# Antibody Fv variants against a GIY-YIG domain-containing protein

The target was a GIY-YIG domain-containing protein, or possibly one domain of it. Its binding site combined a strand with neighboring helices and loops.

Target sequence: MDEFVVYILYSEKFSKNYTGFTSNLIARFNSHNLLETKGYTLKFRPWKVIHVEFFDSKSKAMKREKYLKTGIGRNFIQKLIANQ

Starting antibody Fv: VH: EVQLLESGGGLVQPGGSLRLSCAASGFPFELSSMSWVRQAPGKGLEWVSSIGPGDGLTYYADSVKGRFTISRDNSKNTLYLQMNSLRAEDTAVYYCARLKLNPNSFYYYPRVWGQGTTVTVSS VL: QAVLTQPASLSASPGASASLTCTLRSGINVGSYYIYWYQQKPGSPPQYLLRYYSDSDKQQGSGVPSRFSGSKDASANAGILLISGLQSEDEADYYCMITRPRGTVFGGGTKLTVL

Co-folded model of the target and the binder:
Amino acid sequence: MDEFVVYILYSEKFSKNYTGFTSNLIARFNSHNLLETKGYTLKFRPWKVIHVEFFDSKSKAMKREKYLKTGIGRNFIQKLIANQ
Amino acid sequence: EVQLLESGGGLVQPGGSLRLSCAASGFPFELSSMSWVRQAPGKGLEWVSSIGPGDGLTYYADSVKGRFTISRDNSKNTLYLQMNSLRAEDTAVYYCARLKLNPNSFYYYPRVWGQGTTVTVSS
Amino acid sequence: QAVLTQPASLSASPGASASLTCTLRSGINVGSYYIYWYQQKPGSPPQYLLRYYSDSDKQQGSGVPSRFSGSKDASANAGILLISGLQSEDEADYYCMITRPRGTVFGGGTKLTVL
Repeated sequence: MDEFVVYILYSEKFSKNYTGFTSNLIARFNSHNLLETKGYTLKFRPWKVIHVEFFDSKSKAMKREKYLKTGIGRNFIQKLIANQ
Repeated sequence: EVQLLESGGGLVQPGGSLRLSCAASGFPFELSSMSWVRQAPGKGLEWVSSIGPGDGLTYYADSVKGRFTISRDNSKNTLYLQMNSLRAEDTAVYYCARLKLNPNSFYYYPRVWGQGTTVTVSS
Repeated sequence: QAVLTQPASLSASPGASASLTCTLRSGINVGSYYIYWYQQKPGSPPQYLLRYYSDSDKQQGSGVPSRFSGSKDASANAGILLISGLQSEDEADYYCMITRPRGTVFGGGTKLTVL
């Protein structure tokens, strides 16, 4: 049974955040924080994981990720960051 | 100071229902993941259910799926466990726990526990 | 087969050390997990003590004395809680735990008696 993860990263140094989903959070986080050579997350290293949600299907994880990228979702993320 | 106080335990017959409450203070309850963990008399700890922040996602142990419902009222800083179709094996002390994220493993773990409330299911 | 196995009881003298083991079942490698430890005194809830992954990745719980420490024995596939300089208040049940996506898995607990 596959497990899917929606995660939120925070870059304290640059005050940036990032929301994604993956089936392998350890590998995906290492890609963001170390291995990728292009893209948004390269610019704002280092990152830390501040939030994780687990799902038993890819479609549920994708729907949650899209919700977190809305205006309501951004407000939730800002509250998470403020309480770090 | 983080504080968690469970209530609502008692004696109930098999097949009955009971609602547990956990009053929380000293932290931003709405932003925190929470759990129920139980301990049968003379036995170890067993995870029962977890709920994410906000109107968050819920998770259940197989032993309680379909019978128990975890919920939260963020305006009252209160966590609930509705227990239906109770069985003798549900007899336990029920603990409320605030979870924290391990930023290196990316899993949540119980960090602060309440005092527990006792549920006895007996004829 | 239980995921985490702990001896049911252990006794040690005041001032001595106690080494509490938490053995993972075969097929699961202790090197891949944080081992969390909790203390529970009679009539009280569990309390978080510490977690251990490696010497460079470990955490002591708030207010937990430094005489409590974690380690691993890779050859035994076990996490270890070491309590040095035992005091009478260390008499308690001790639980190990690992985390999984579906929740936590606890060991059966060890009753530590200080005599």

HC and LC mark the binder's heavy and light chains, each numbered sequentially. The site centered on the target strand from V49 to F55, with helices contributing L25, I26, F29, R64, Y67, F76, K79, L80 and N83. All structures and outcomes here were computed predictions, unverified by experiment. Each step was built on the reference, the best design up to that point, and compared with it.

## Step 1: HC Y108W

HC Y108, in CDR-H3, lay against target V52 and hydrogen-bonded to its backbone. Replacing it with tryptophan gave a predicted loss. The indole kept both interactions and added contact with target H51, so the contacts did not explain the result.

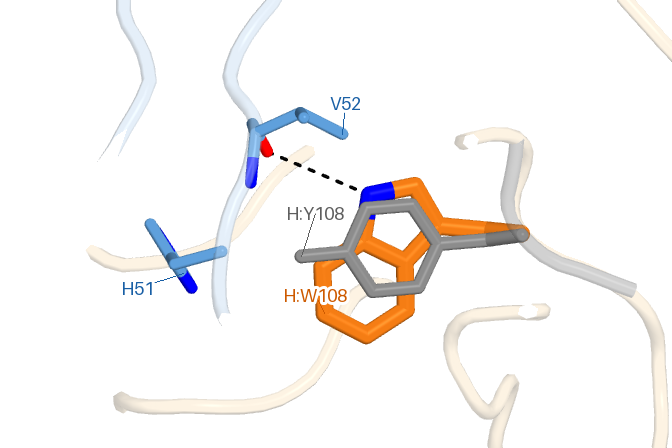
HC Y108W, with the old side chain in gray, the new one in orange, and target H51 and V52 in blue. These views use one predicted model apiece and draw its polar contacts as dashes; the text follows the consensus of the predictions, so the two can differ.

## Step 2: HC Y108N

The same tyrosine on target V52 became a small, polar asparagine. The modelled interaction got weaker. Asparagine only grazed V52 and lost the backbone hydrogen bond, probably for lack of reach. A new hydrogen bond from HC Y107 to target E3 did not compensate.

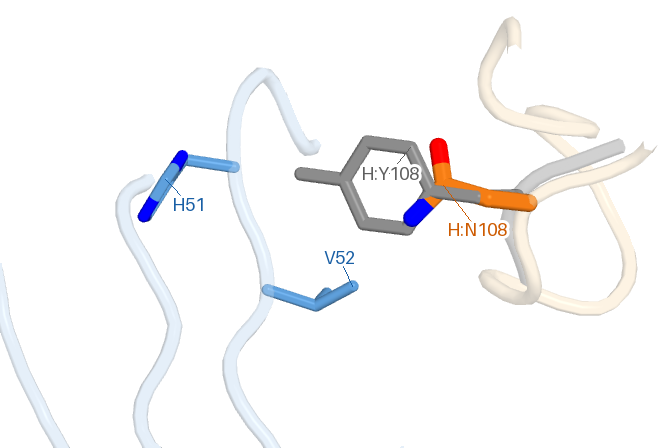
HC Y108N beside target H51 and V52.

## Step 3: HC F106I + HC Y108W

Two CDR-H3 aromatics changed together: HC F106, which covered target L25, I26, F29 and V49, and HC Y108, which held V52. The pair was predicted to impair binding. Neither new side chain could be placed reliably, leaving the structural cause open.

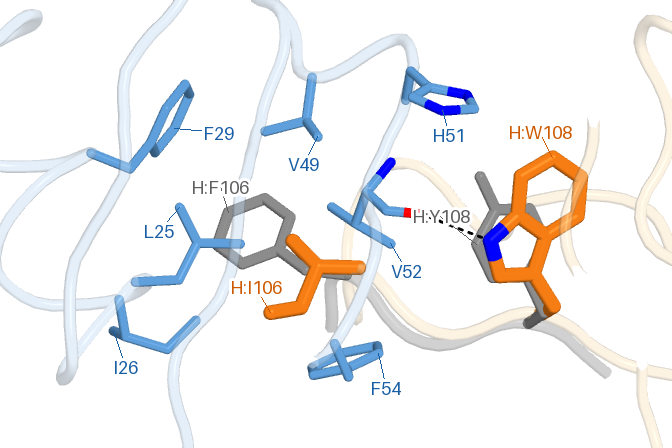
HC F106I + HC Y108W with target L25, I26, F29, V49 and V52.

## Step 4: HC P103M + HC Y108T

HC P103, in CDR-H3, brushed target V49 and became methionine, while threonine replaced the tyrosine bonded to target V52. A large predicted loss followed. The positions of both new residues were uncertain. Losing proline's rigidity may have compounded the loss of the tyrosine, but their shares could not be separated.

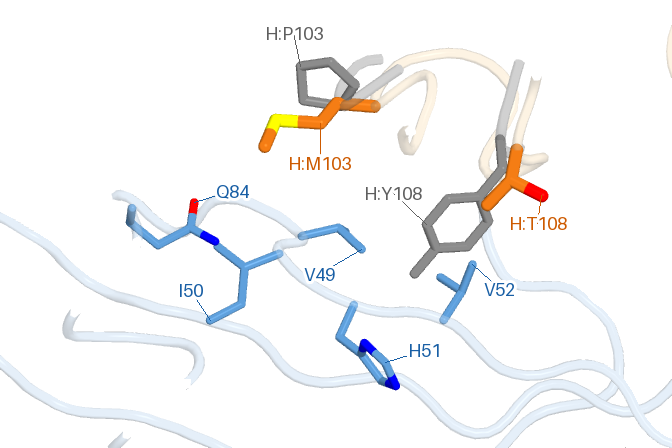
HC P103M + HC Y108T along target V49 to V52.

## Step 5: HC F106L

Leucine replaced the phenylalanine resting on target L25, I26, F29 and V49. This weakened the modelled interaction. Leucine still reached L25, I26 and V49 but missed F29, suggesting that this hydrophobic patch needed the breadth of an aromatic ring.

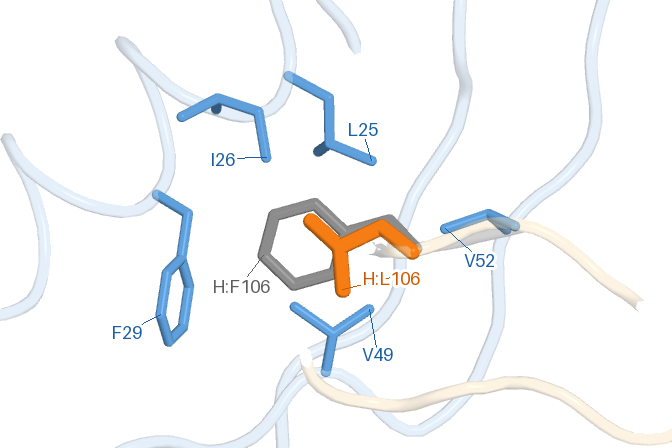
HC F106L among target L25, I26, F29 and V49.

## Step 6: HC P53G + HC Y108F

HC P53, in CDR-H2, sat against target H51 and became glycine, while HC Y108, on target V52, lost its hydroxyl. The result was a predicted loss. Glycine only skimmed target H51 and E53, and phenylalanine stayed on V52 without the hydrogen bond. HC D55 also came against target E53, bringing two negative charges together. Any of these changes could have contributed.

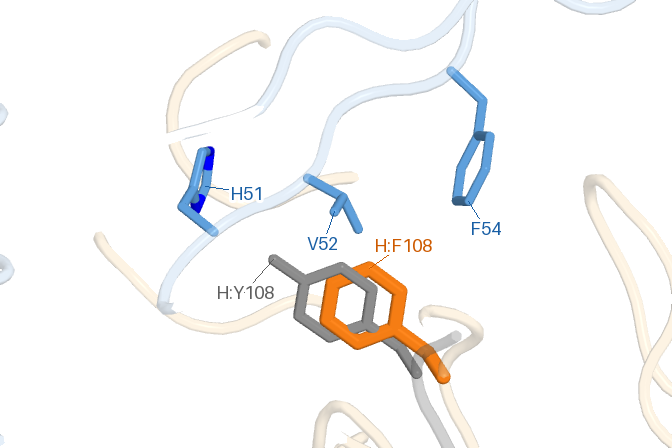
HC Y108F near target H51, V52 and F54.

## Step 7: HC P28N

In CDR-H1, HC P28 leaned on target N83. With asparagine there, predicted binding was essentially unchanged, and the starting design remained the reference. The contact with N83 became faint, which suggested that it had contributed little.

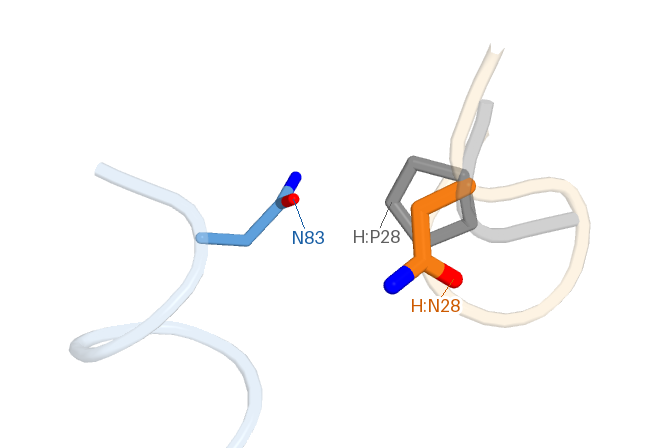
HC P28N next to target N83.

## Step 8: HC P28N + HC G52L

The same mutation beside target N83 was paired with leucine at HC G52, a CDR-H2 residue with no consistent target contact. Together they produced a predicted gain, and both entered the reference. The asparagine again hardly met N83, whereas leucine settled against target E53. Since HC P28N alone had been neutral, the leucine probably supplied the benefit by filling space that glycine left empty.

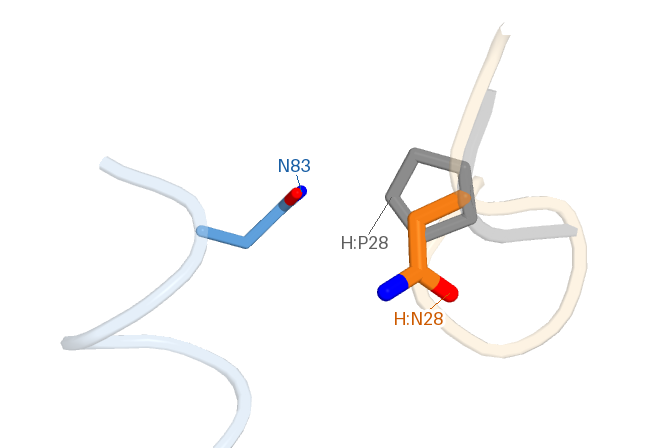
The HC P28N mutation with target N83.

## Step 9: HC Y107L

HC Y107, in CDR-H3, rested against target F54. Leucine was predicted to improve binding and was carried forward. It touched the same residue, so the contacts offered no clear explanation, although a compact aliphatic side chain may have fitted the ring more comfortably.

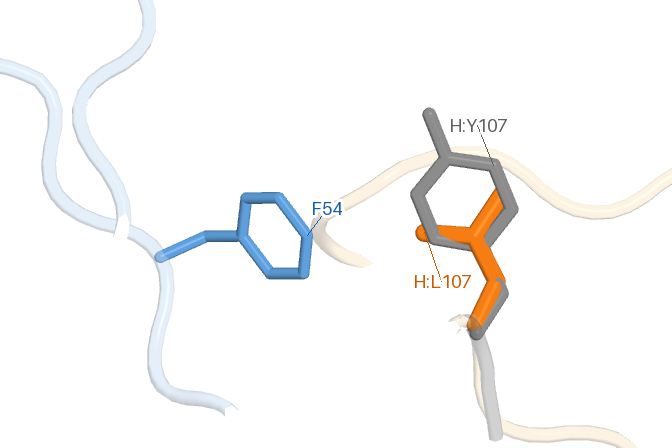
HC Y107L against target F54.

## Step 10: HC L57P

Proline replaced HC L57, which lay across target E53 and F55 from CDR-H2. The modelled interaction got stronger, making this design the reference. Proline kept both contacts, and the backbone of HC D55 gained a hydrogen bond to target R64, while HC N28 eased away from target N83. Proline's restricted backbone plausibly held the loop in a shape suited to R64.

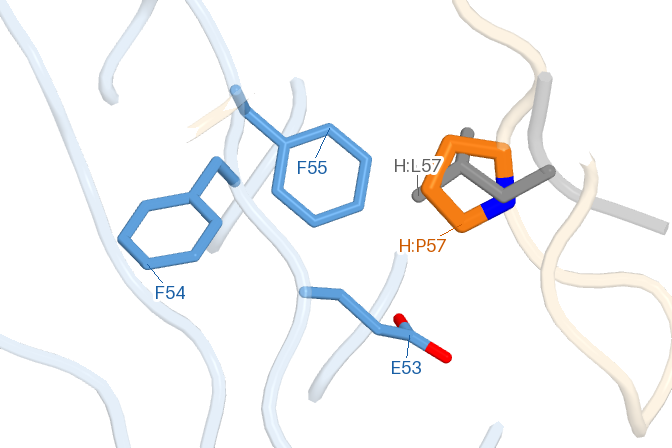
HC L57P beside target E53, F54 and F55.

## Step 11: HC G56S + HC P57V

HC G56 lightly touched target E53 and R64, and its CDR-H2 neighbor HC P57 covered E53 and F55. Changing them to serine and valine brought a predicted loss. Serine made no lasting contact, and valine retained only E53. The backbone hydrogen bonds from HC G54 and HC D55 to target R64 disappeared, as did the bond from HC Y108 to target V52, although HC N28 returned to target N83. The loop had probably changed shape, through either mutation or both.

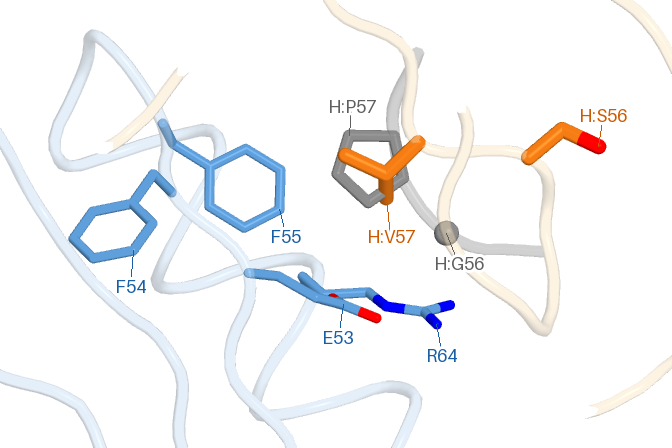
HC G56S + HC P57V with target E53, F55 and R64.

## Step 12: HC D55G

HC D55, in CDR-H2, hydrogen-bonded to target R64 through its backbone and to Y67 through its side chain. Glycine made no appreciable difference to predicted binding and was not kept. It lost both bonds and merely grazed R64. Those bonds may have been worth little, or removing a negative charge near target E53 may have offset their loss.

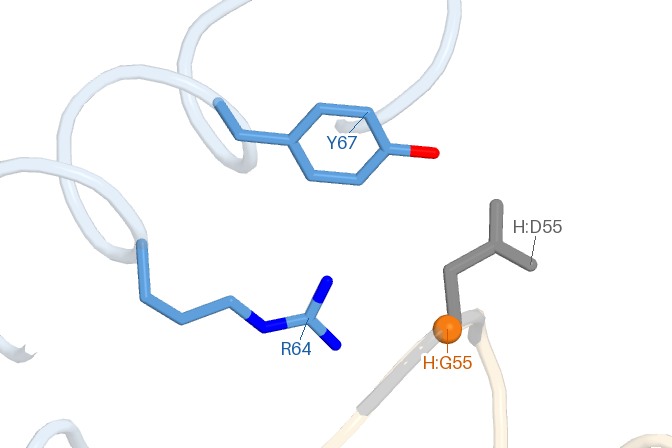
HC D55G near target R64 and Y67.

## Step 13: HC P57I + LC R102K

Isoleucine replaced the proline on target E53 and F55. Lysine replaced LC R102, in CDR-L3, which formed a salt bridge with target E3 and touched D56. The combination was predicted to impair binding. Isoleucine kept proline's contacts, while lysine moved the salt bridge to D56 and met target F54. HC L31 lost target F76 and L80, and HC G54 lost its bond to target R64. A looser CDR-H2 or the shifted charge pairing could have been responsible.

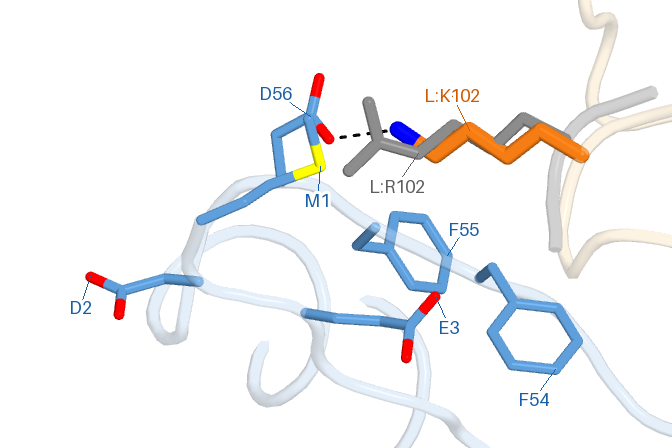
LC R102K with target E3, F54 and D56.

## Step 14: HC S32A + HC F106I

HC S32, in CDR-H1, had no stable target contact and became alanine, while isoleucine replaced HC F106 on target L25, I26, F29 and V49. The modelled interaction weakened. Alanine remained out of contact, and isoleucine kept L25 and V49, gained V52, and gave up I26 and F29. This echoed the poorer coverage by leucine, although an effect of the alanine could not be excluded.

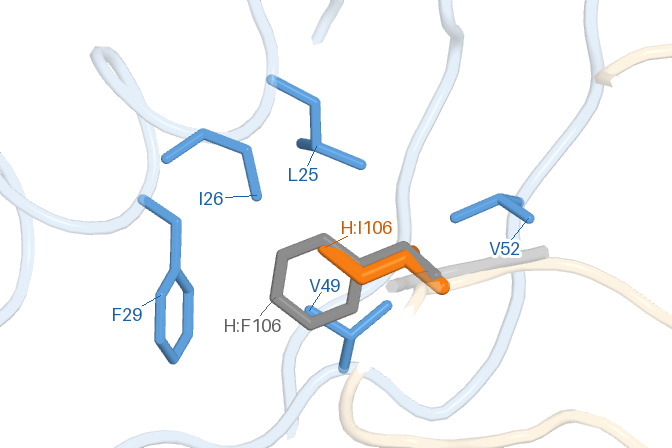
HC F106I among target L25, I26, F29, V49 and V52.

## Step 15: HC Y59V

HC Y59, in CDR-H2, lay against target F54 and hydrogen-bonded to its backbone. Valine caused a large predicted loss. It made no sustained contact with the target, and HC Y108 also lost a hydrogen bond to target H51. Valine apparently lacked both the length and the hydroxyl needed to anchor this end of the strand.

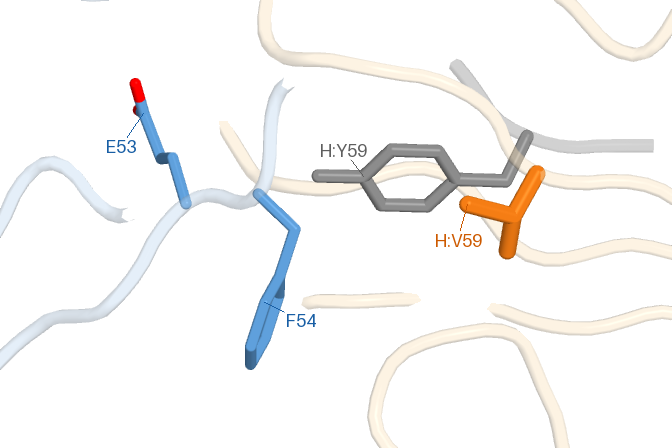
HC Y59V beside target E53 and F54.

## The design with HC P28N + HC G52L + HC L57P + HC Y107L

The best design overall was the reference set in step 10. It showed a large predicted gain over the start, and its interface was modelled with confidence.

Final sequence: VH: EVQLLESGGGLVQPGGSLRLSCAASGFNFELSSMSWVRQAPGKGLEWVSSILPGDGPTYYADSVKGRFTISRDNSKNTLYLQMNSLRAEDTAVYYCARLKLNPNSFLYYPRVWGQGTTVTVSS VL: QAVLTQPASLSASPGASASLTCTLRSGINVGSYYIYWYQQKPGSPPQYLLRYYSDSDKQQGSGVPSRFSGSKDASANAGILLISGLQSEDEADYYCMITRPRGTVFGGGTKLTVL

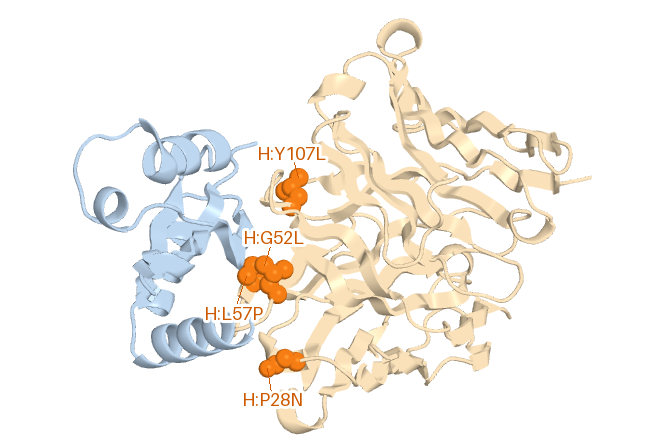
The whole final complex, with the target in pale blue, the binder in pale orange, and side chains differing from the start as orange spheres.

The predictions favored a binder that held the target strand with tyrosines at HC 59 and HC 108, hydrogen-bonded to the backbone of F54 and V52 respectively. They also favored phenylalanine at HC 106 to span the hydrophobic patch around target F29. Around these anchors, they preferred leucine at HC 52 against target E53, leucine at HC 107 against target F54, and proline at HC 57, where it appeared to position CDR-H2 toward target R64.

HC 28 tolerated asparagine and HC 55 tolerated glycine, while HC P53, HC G56, HC P103 and LC R102 were changed only in pairs that brought predicted losses, leaving their individual importance unsettled. The predictions argued against shortening either anchoring tyrosine, enlarging HC 108 to tryptophan, or trading the ring at HC 106 for a smaller aliphatic side chain.